A helical minibinder against the STAS domain-containing protein from Novimethylophilus

The target is the STAS domain-containing protein from Novimethylophilus, and the sequence used here may be one domain of it.

Target sequence: MALIEQQGQRLVIRGAMTVETVGTLLNESLPLLAADVEIDLGEVDDVDSSAISLMFEWLRLAQDRKVAVTYANLPSTMISLAKLYEVLEIIPQRAGAAH

Starting minibinder, 64 residues: MSEEQKRRIKLAKKYLDAIEEDRKAAEKNGELAEEYYFAIGILLWIMKYILKFTEEEIEEAKKL

Structure prediction before any mutation:
């Protein structure tokens, strides 16, 4: 199960970002990528490699629409996947700082 | 061949393996086939346009 919720200039993703949910997340996100957004992944609790694919599709759509997308609060599993595929440094992030 | 080039070739292999796993999964699960093909397309796009693997790097990766 996955949910996408708009909170002003933030899009909050909850639940799974997996092969089973990426189609729904993409379709529901299309009208929400109309202005600069921060995509908050802090409530994502299940990922597979298709999560990386979806993140890059959102970046591609943002580039096409000339809007900025940044990511926040990547789960540790997603960070591990992005490191495995050596794309972590390419993903635009607004990291939540630990104090 | 430089150590960086060797790393890039191994990375390309990781992508090719992921693509092959997704292709096999799509053949086994027709209900999710479109989702697997979506994932494959983006992995190929990352390889070509983001990481910009050369044809030589891809061919070397296939030999691994």
């Amino acid at each position: 199960m996955a949910l996408i919720e708009q909170q002003g200039q933030r899009l909050v993703i909850r639940g799974a970002m997996t092969v089973e949910t990426v189609g729904t997340l993409l379709n529901e996100s299309l009208p929400l990528l109309a202005a600069d957004v921060e995509i908050d992944l802090g409530e994502v609790d299940d990922v597979d490699s298709s999560a990386i694919s979806l993140m890059f599709e959102w970046l591609r759509l943002a580039q096409d629409r000339k809007v900025a997308v940044t990511y926040a609060n990547l789960p540790s599993t997603m960070i591990s996947l992005a490191k495995l595929y050596e794309v972590l440094e390419i993903i635009p992030q607004r990291a939540g700082a630990a104090h | 061949m430089s150590e960086e080039q060797k790393r890039r070739i191994k990375l390309a292999k990781k992508y090719l393996d992921a693509i092959e796993e997704d292709r096999k999964a799509a053949e086994k699960n027709g209900e999710l086939a479109e989702e697997y093909y979506f994932a494959i397309g983006i992995l190929l796009w990352i390889m070509k346009y983001i990481l910009k693997f050369t044809e030589e790097e891809i061919e070397e990766a296939k030999k691994l």

Every structure, contact and outcome described here is a prediction model's view of the interface, not a laboratory measurement.

The first variant carried W45Y, on the binder's second helix. Here is what W45Y did to this binder: it left predicted affinity about the same. In the starting design, W45 lay against F56 and R60 on a target helix. Y45 kept R60 but no longer packed against F56. Tyrosine is smaller but still aromatic, which probably explains why so little changed. The starting design remained the incumbent, with W45 in place.

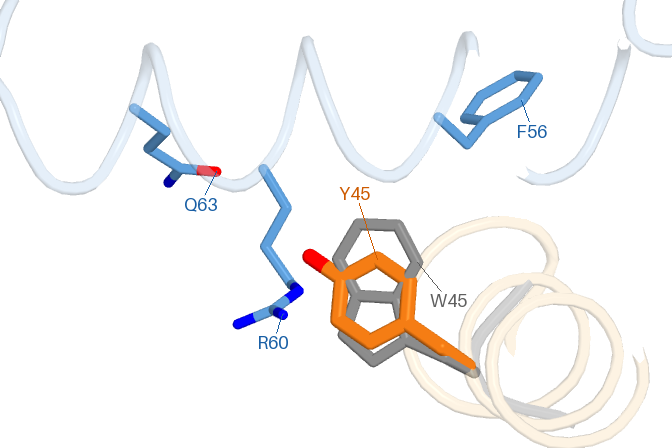
Close-up of W45Y, with target residues F56, R60 and Q63 drawn; the old side chain is gray, the new one orange and the target's residues blue. Here and below, any dashes link polar atoms that lie close in one sampled model; the text follows the consensus of the predictions, so the two can differ.

Next came K14L, on the binder's first helix. Here is the takeaway for K14L: predicted binding improved. K14 had rested on the target's L84, and L14 covered both L84 and its neighbor Y85. Elsewhere, the binder's I42 gained F56, while L32 lost E20, W45 lost F56, and the backbone hydrogen bond from A39 to S53 disappeared. A nonpolar side chain plausibly suits L84 and the ring of Y85, but with so much shifting at once, that contact may not be the whole story. K14L was carried forward as the new incumbent.

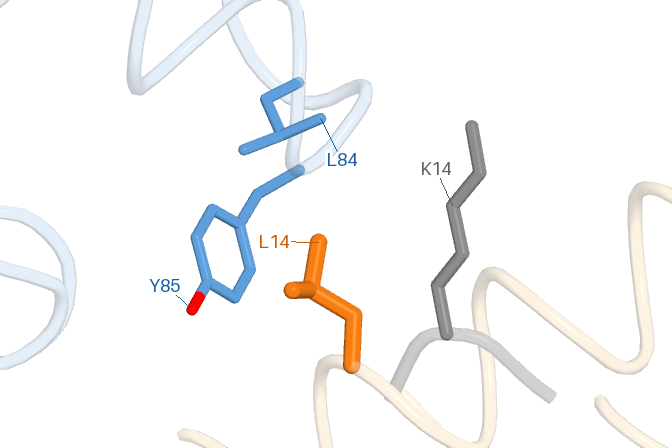
Close-up of K14L, with target residues L84 and Y85 drawn.

The following substitution was D22L, toward the far end of helix 1. This binder carrying D22L was predicted to outperform the incumbent in binding the target. D22 had made a hydrogen bond to the target's S50. L22 gave that up for light contact with V19, V22 and S50. Around it, the binder's L32 reached G23, E35 reached L26 and Y36 reached V22, while F38 let go of V22, L26 and S53. Replacing a charged side chain with a nonpolar one probably fits better beside two valines, even though the new contact was slight. D22L joined K14L in the incumbent.

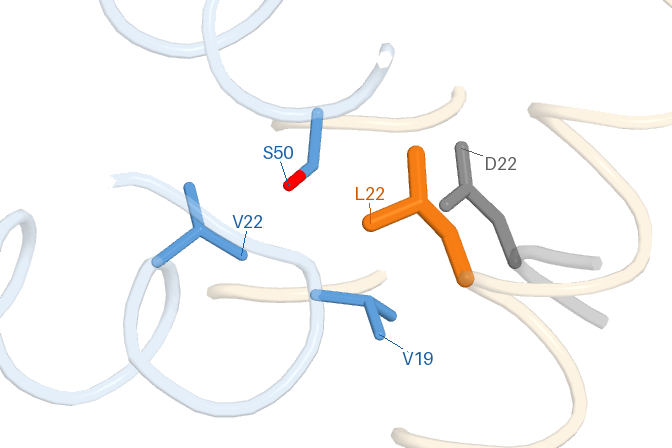
Close-up of D22L, with target residues V19, V22 and S50 drawn.

The same position was then changed again, by L22W. Once the L22W variant was considered, binding to the target was expected to decrease relative to the incumbent. W22 made fuller contact than L22 had, but with S49 and S50, and it no longer touched V19 or V22. Nearby, the binder's E35 exchanged G23 and L26 for V22, L32 exchanged G23 for E20, and F38 picked up V22. A large aromatic side chain against two small, polar serines is probably a poor match. L22 stayed.

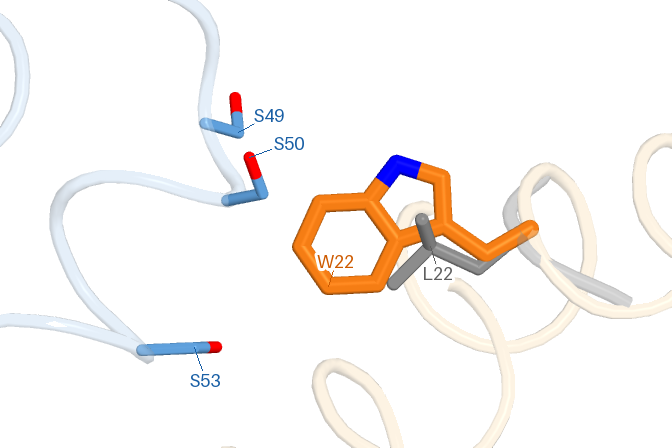
Close-up of L22W, the old binder laid onto the new pose, with target residues S49, S50 and S53 drawn.

R7M came next, near the start of helix 1. In terms of binding the target, R7M presumably made the binder far inferior to the incumbent. R7 formed a salt bridge with the target's E86, in the loop that follows Y85. The variant could not be placed on the target with any confidence, so there are no new contacts to read for M7. Methionine carries no charge and cannot form that salt bridge, which is the likeliest reason for so large a drop. R7 was kept.

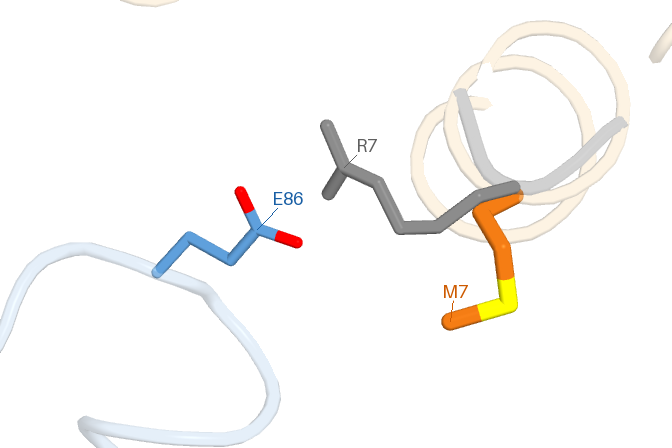
Close-up of R7M, the variant laid onto the earlier design's pose, with target residue E86 drawn.

L51N altered the later part of helix 2. Here is what L51N did to this binder: it lowered the predicted affinity. L51 only grazed the target's Y85 and E86, and N51 grazed the same two residues, so the contacts do not account for the loss. Asparagine is polar where leucine is not, and that may matter at this spot, but the model gives no more direct evidence. The incumbent kept L51.

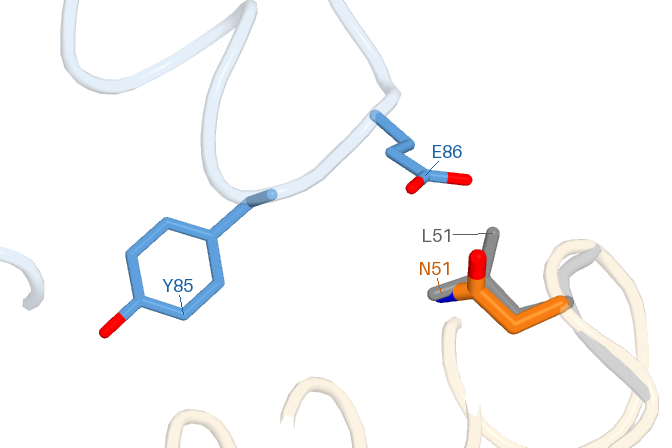
Close-up of L51N, with target residues Y85 and E86 drawn.

A25W placed a large aromatic residue near the end of helix 1. Here is the takeaway for A25W: predicted binding deteriorated. A25 had been only lightly in touch with the target's V19, whereas W25 packed against V19 and E20. The binder's F38 also gained L26 and E57. On contacts alone, this should have looked like progress, so they do not explain the result. The jump in size from alanine to tryptophan may carry a cost that the contacts do not show. A25 remained in the incumbent.

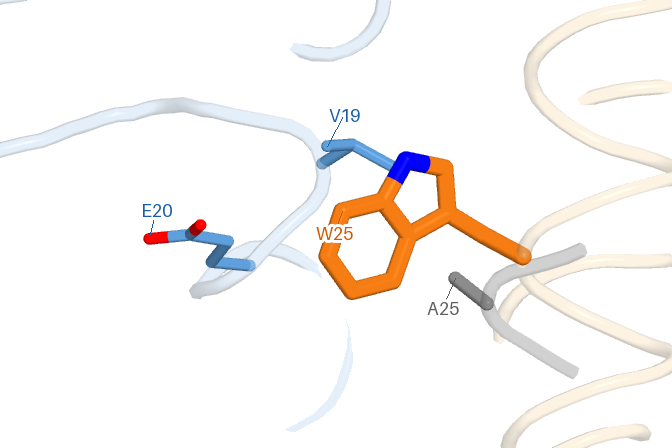
Close-up of A25W, with target residues V19 and E20 drawn.

L22F returned to position 22 with a smaller aromatic than tryptophan. This binder carrying L22F was predicted to underperform the incumbent by a wide margin. L22 had light contact with V19, V22 and S50. F22 packed more firmly, on V19, S49 and S50, but V22 was no longer among its contacts. The added contact does not explain the fall. As with W22, a bulky ring seems poorly suited to this place, and leucine was retained.

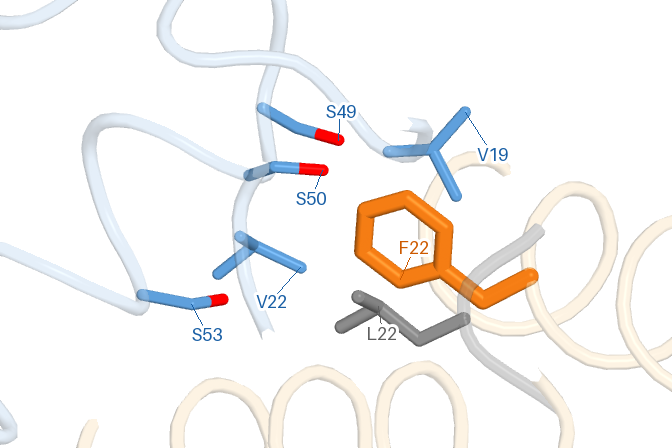
Close-up of L22F, with target residues V19, V22, S49, S50 and S53 drawn.

Y15R fell in the middle of helix 1. Once the Y15R variant was considered, binding to the target was expected to decrease greatly relative to the incumbent. Y15 laid its ring against the target's Y85, and its side chain also hydrogen-bonded to the backbone of Y85. With R15, no reliable placement on the target emerged, so its contacts cannot be described. Exchanging an aromatic ring for a charged, flexible chain beside another tyrosine probably removed packing that this end of the interface relied on. Y15 stayed.

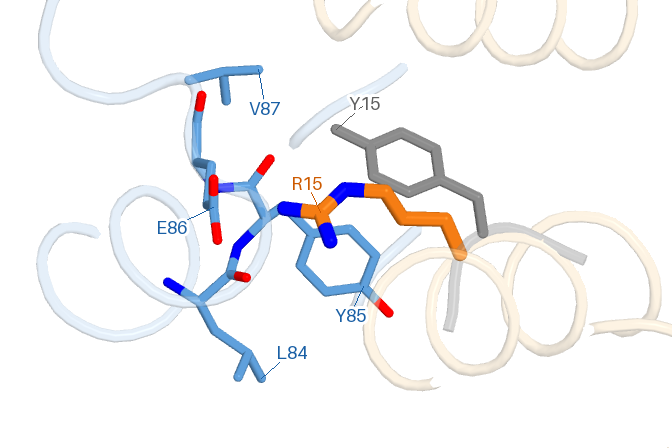
Close-up of Y15R, the variant laid onto the earlier design's pose, with target residues L84, Y85, E86 and V87 drawn.

I40V was a small trim on helix 2. In terms of binding the target, I40V presumably made the binder about on par with the incumbent. Neither I40 nor V40 held any steady contact with the target. Both are nonpolar and close in size, so a near-level result is unsurprising. The incumbent went on with I40.

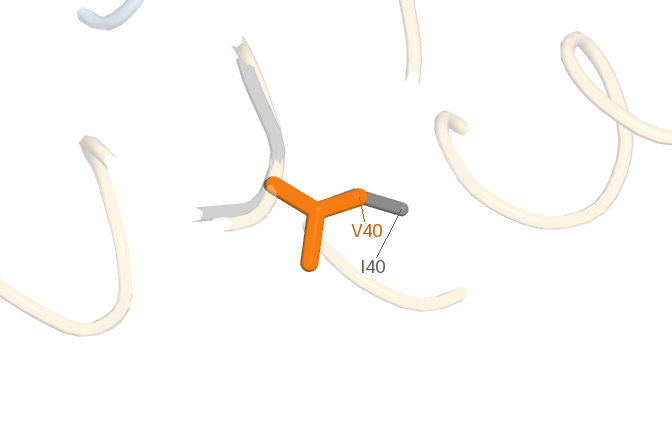
Close-up of I40V, where no target residue is close enough to be drawn.

E35K reversed a charge near the start of helix 2. Here is what E35K did to this binder: it kept predicted affinity about where it was. E35 packed against the target's G23, L26 and N27. K35 kept all three and added L30. Since the contacts survived a swap from negative to positive, charge probably counts for little at this position. The incumbent retained E35.

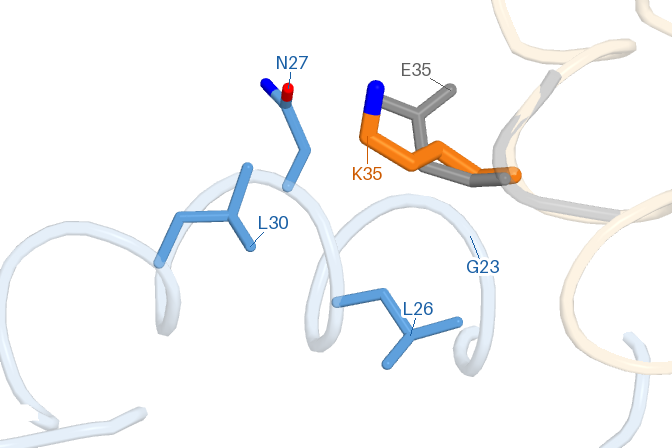
Close-up of E35K, with target residues G23, L26, N27 and L30 drawn.

A39L enlarged a small residue on helix 2. Here is the takeaway for A39L: predicted binding improved by a large step. In the incumbent, A39 contributed a backbone hydrogen bond to the target's S53. L39 kept that bond and added side-chain packing against V22, L26, S53, L54 and E57, which spans two target helices. The binder's Y36 also gained a hydrogen bond to the backbone of G23. A larger nonpolar side chain probably fills space among V22, L26 and L54 that alanine was too small to reach. A39L entered the incumbent alongside K14L and D22L.

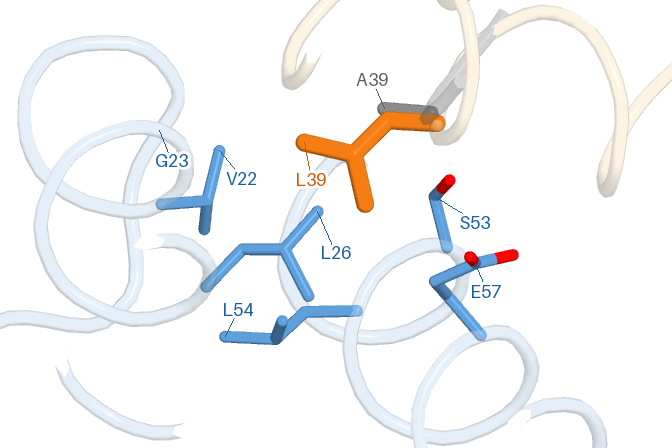
Close-up of A39L, with target residues V22, G23, L26, S53, L54 and E57 drawn.

Y15F tested the same tyrosine on helix 1 with a gentler change. This binder carrying Y15F was predicted to roughly match the incumbent in binding the target. F15 still packed against Y85 but, without a hydroxyl, lost the hydrogen bond to that residue's backbone. The ring therefore probably matters more here than the hydrogen bond, which also fits the poor showing of R15. The incumbent kept Y15.

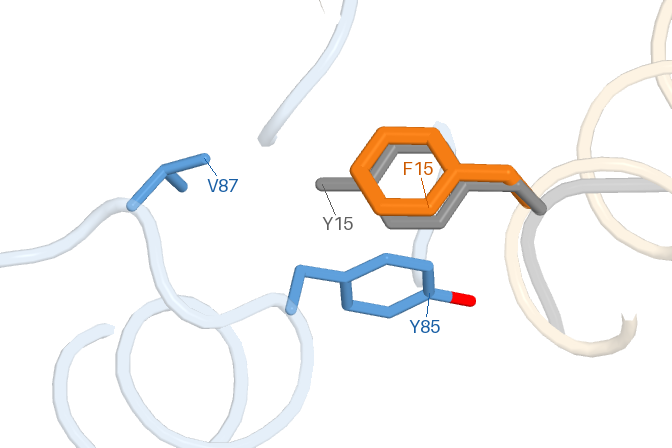
Close-up of Y15F, with target residues Y85 and V87 drawn.

L14F revisited position 14. Once the L14F variant was considered, binding to the target was expected to stay about level with the incumbent. F14 packed on L84 and Y85 just as L14 had, and the backbone at that position gained a hydrogen bond to Y85. Both side chains are nonpolar and cover the same pair of residues, which probably explains the similar outcome. L14 was retained.

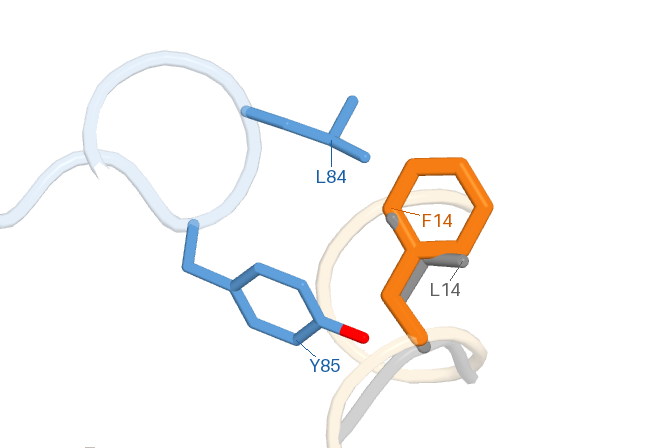
Close-up of L14F, with target residues L84 and Y85 drawn.

L14K put the original lysine back, now with L22 and L39 in place. In terms of binding the target, L14K presumably left the binder about on par with the incumbent. K14 packed on both L84 and Y85, the same pair that L14 covered. Lysine has a long carbon chain beneath its charge, which is probably enough to cover them. The benefit first seen with leucine may therefore depend on the rest of the binder. The incumbent still carried L14.

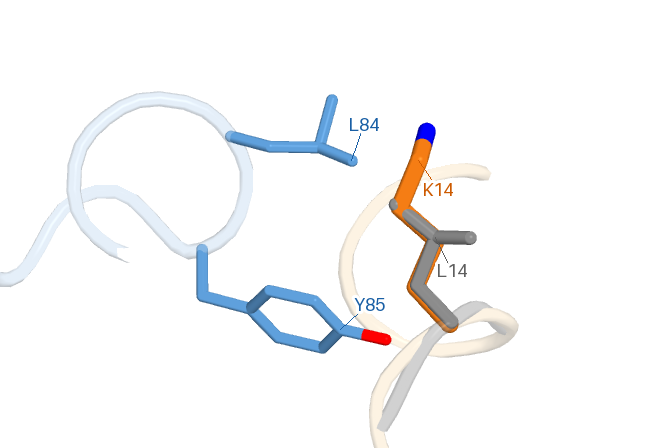
Close-up of L14K, with target residues L84 and Y85 drawn.

I42F changed a residue in the middle of helix 2. Here is what I42F did to this binder: it lowered predicted affinity severely. I42 packed against S53, F56, E57 and R60 along one target helix. F42 held on to F56 and R60 but lost S53 and E57. Phenylalanine is bulkier than isoleucine and probably does not fit as closely here. I42 stayed.

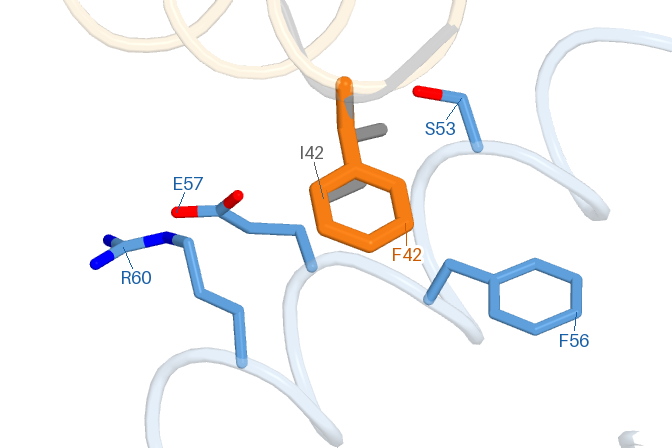
Close-up of I42F, with target residues S53, F56, E57 and R60 drawn.

L22F was tried once more, this time with L39 present. Here is the takeaway for L22F: predicted binding again deteriorated badly. L22 had lightly touched V19, V22, S50 and S53, while F22 only grazed S49, and the whole binder shifted on the target. The binder's A18 gained Y85, L32 traded G23 and N27 for E20, and E35 traded L26 for V22. The larger ring was probably no better accommodated than before. The incumbent kept L22.

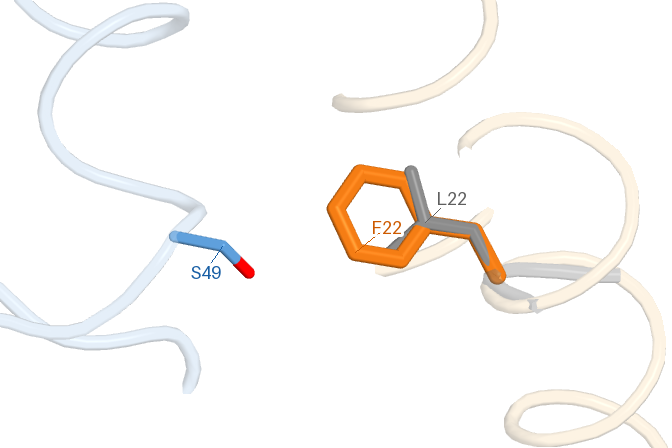
Close-up of L22F, the old binder laid onto the new pose, with target residue S49 drawn.

E21K reversed a charge next door on helix 1. This binder carrying E21K was predicted to come out about level with the incumbent. E21 and K21 alike made only slight contact with the target's V19. V19 is uncharged, so the sign of the charge probably has little to act on. E21 was kept.

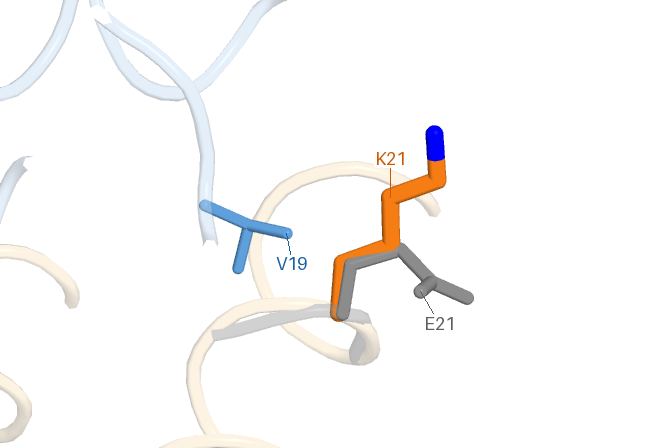
Close-up of E21K, with target residue V19 drawn.

The best design overall was therefore the incumbent carrying K14L, D22L and A39L, predicted to bind far better than the starting design.

Best design: MSEEQKRRIKLAKLYLDAIEELRKAAEKNGELAEEYYFLIGILLWIMKYILKFTEEEIEEAKKL

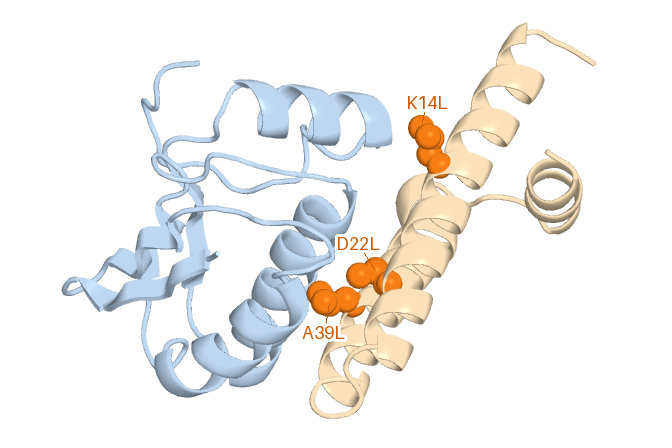
The whole final complex, with the target pale blue, the binder pale orange and the side chains that differ from the start shown as orange spheres.

Taken together, the predictions favor a binder that meets this target with two helices. On helix 1, position 7 calls for a positive charge facing E86; methionine fared far worse. Position 15 calls for an aromatic ring on Y85: tyrosine and phenylalanine came out about level, and arginine did badly. Position 14 should cover L84 and Y85, but leucine, phenylalanine and lysine were nearly equal in the later background, so leucine's early advantage should not be treated as general. Position 22 favors leucine over aspartate, and both tryptophan and phenylalanine are best avoided there.

On helix 2, position 39 favors leucine, which reaches V22, L26 and L54 where alanine could not. Position 42 favors isoleucine against F56 and its neighbors, and phenylalanine is to be avoided. Position 45 appears to accept either tryptophan or tyrosine. Tryptophan at 25 and asparagine at 51 were also unfavorable, for reasons the contacts leave open. Charge reversals at 21 and 35 and the trim at 40 changed little. The broader lesson is that more contact did not reliably mean better predicted binding: the larger side chain helped at 39, yet aromatic bulk at 22 and 25 did not.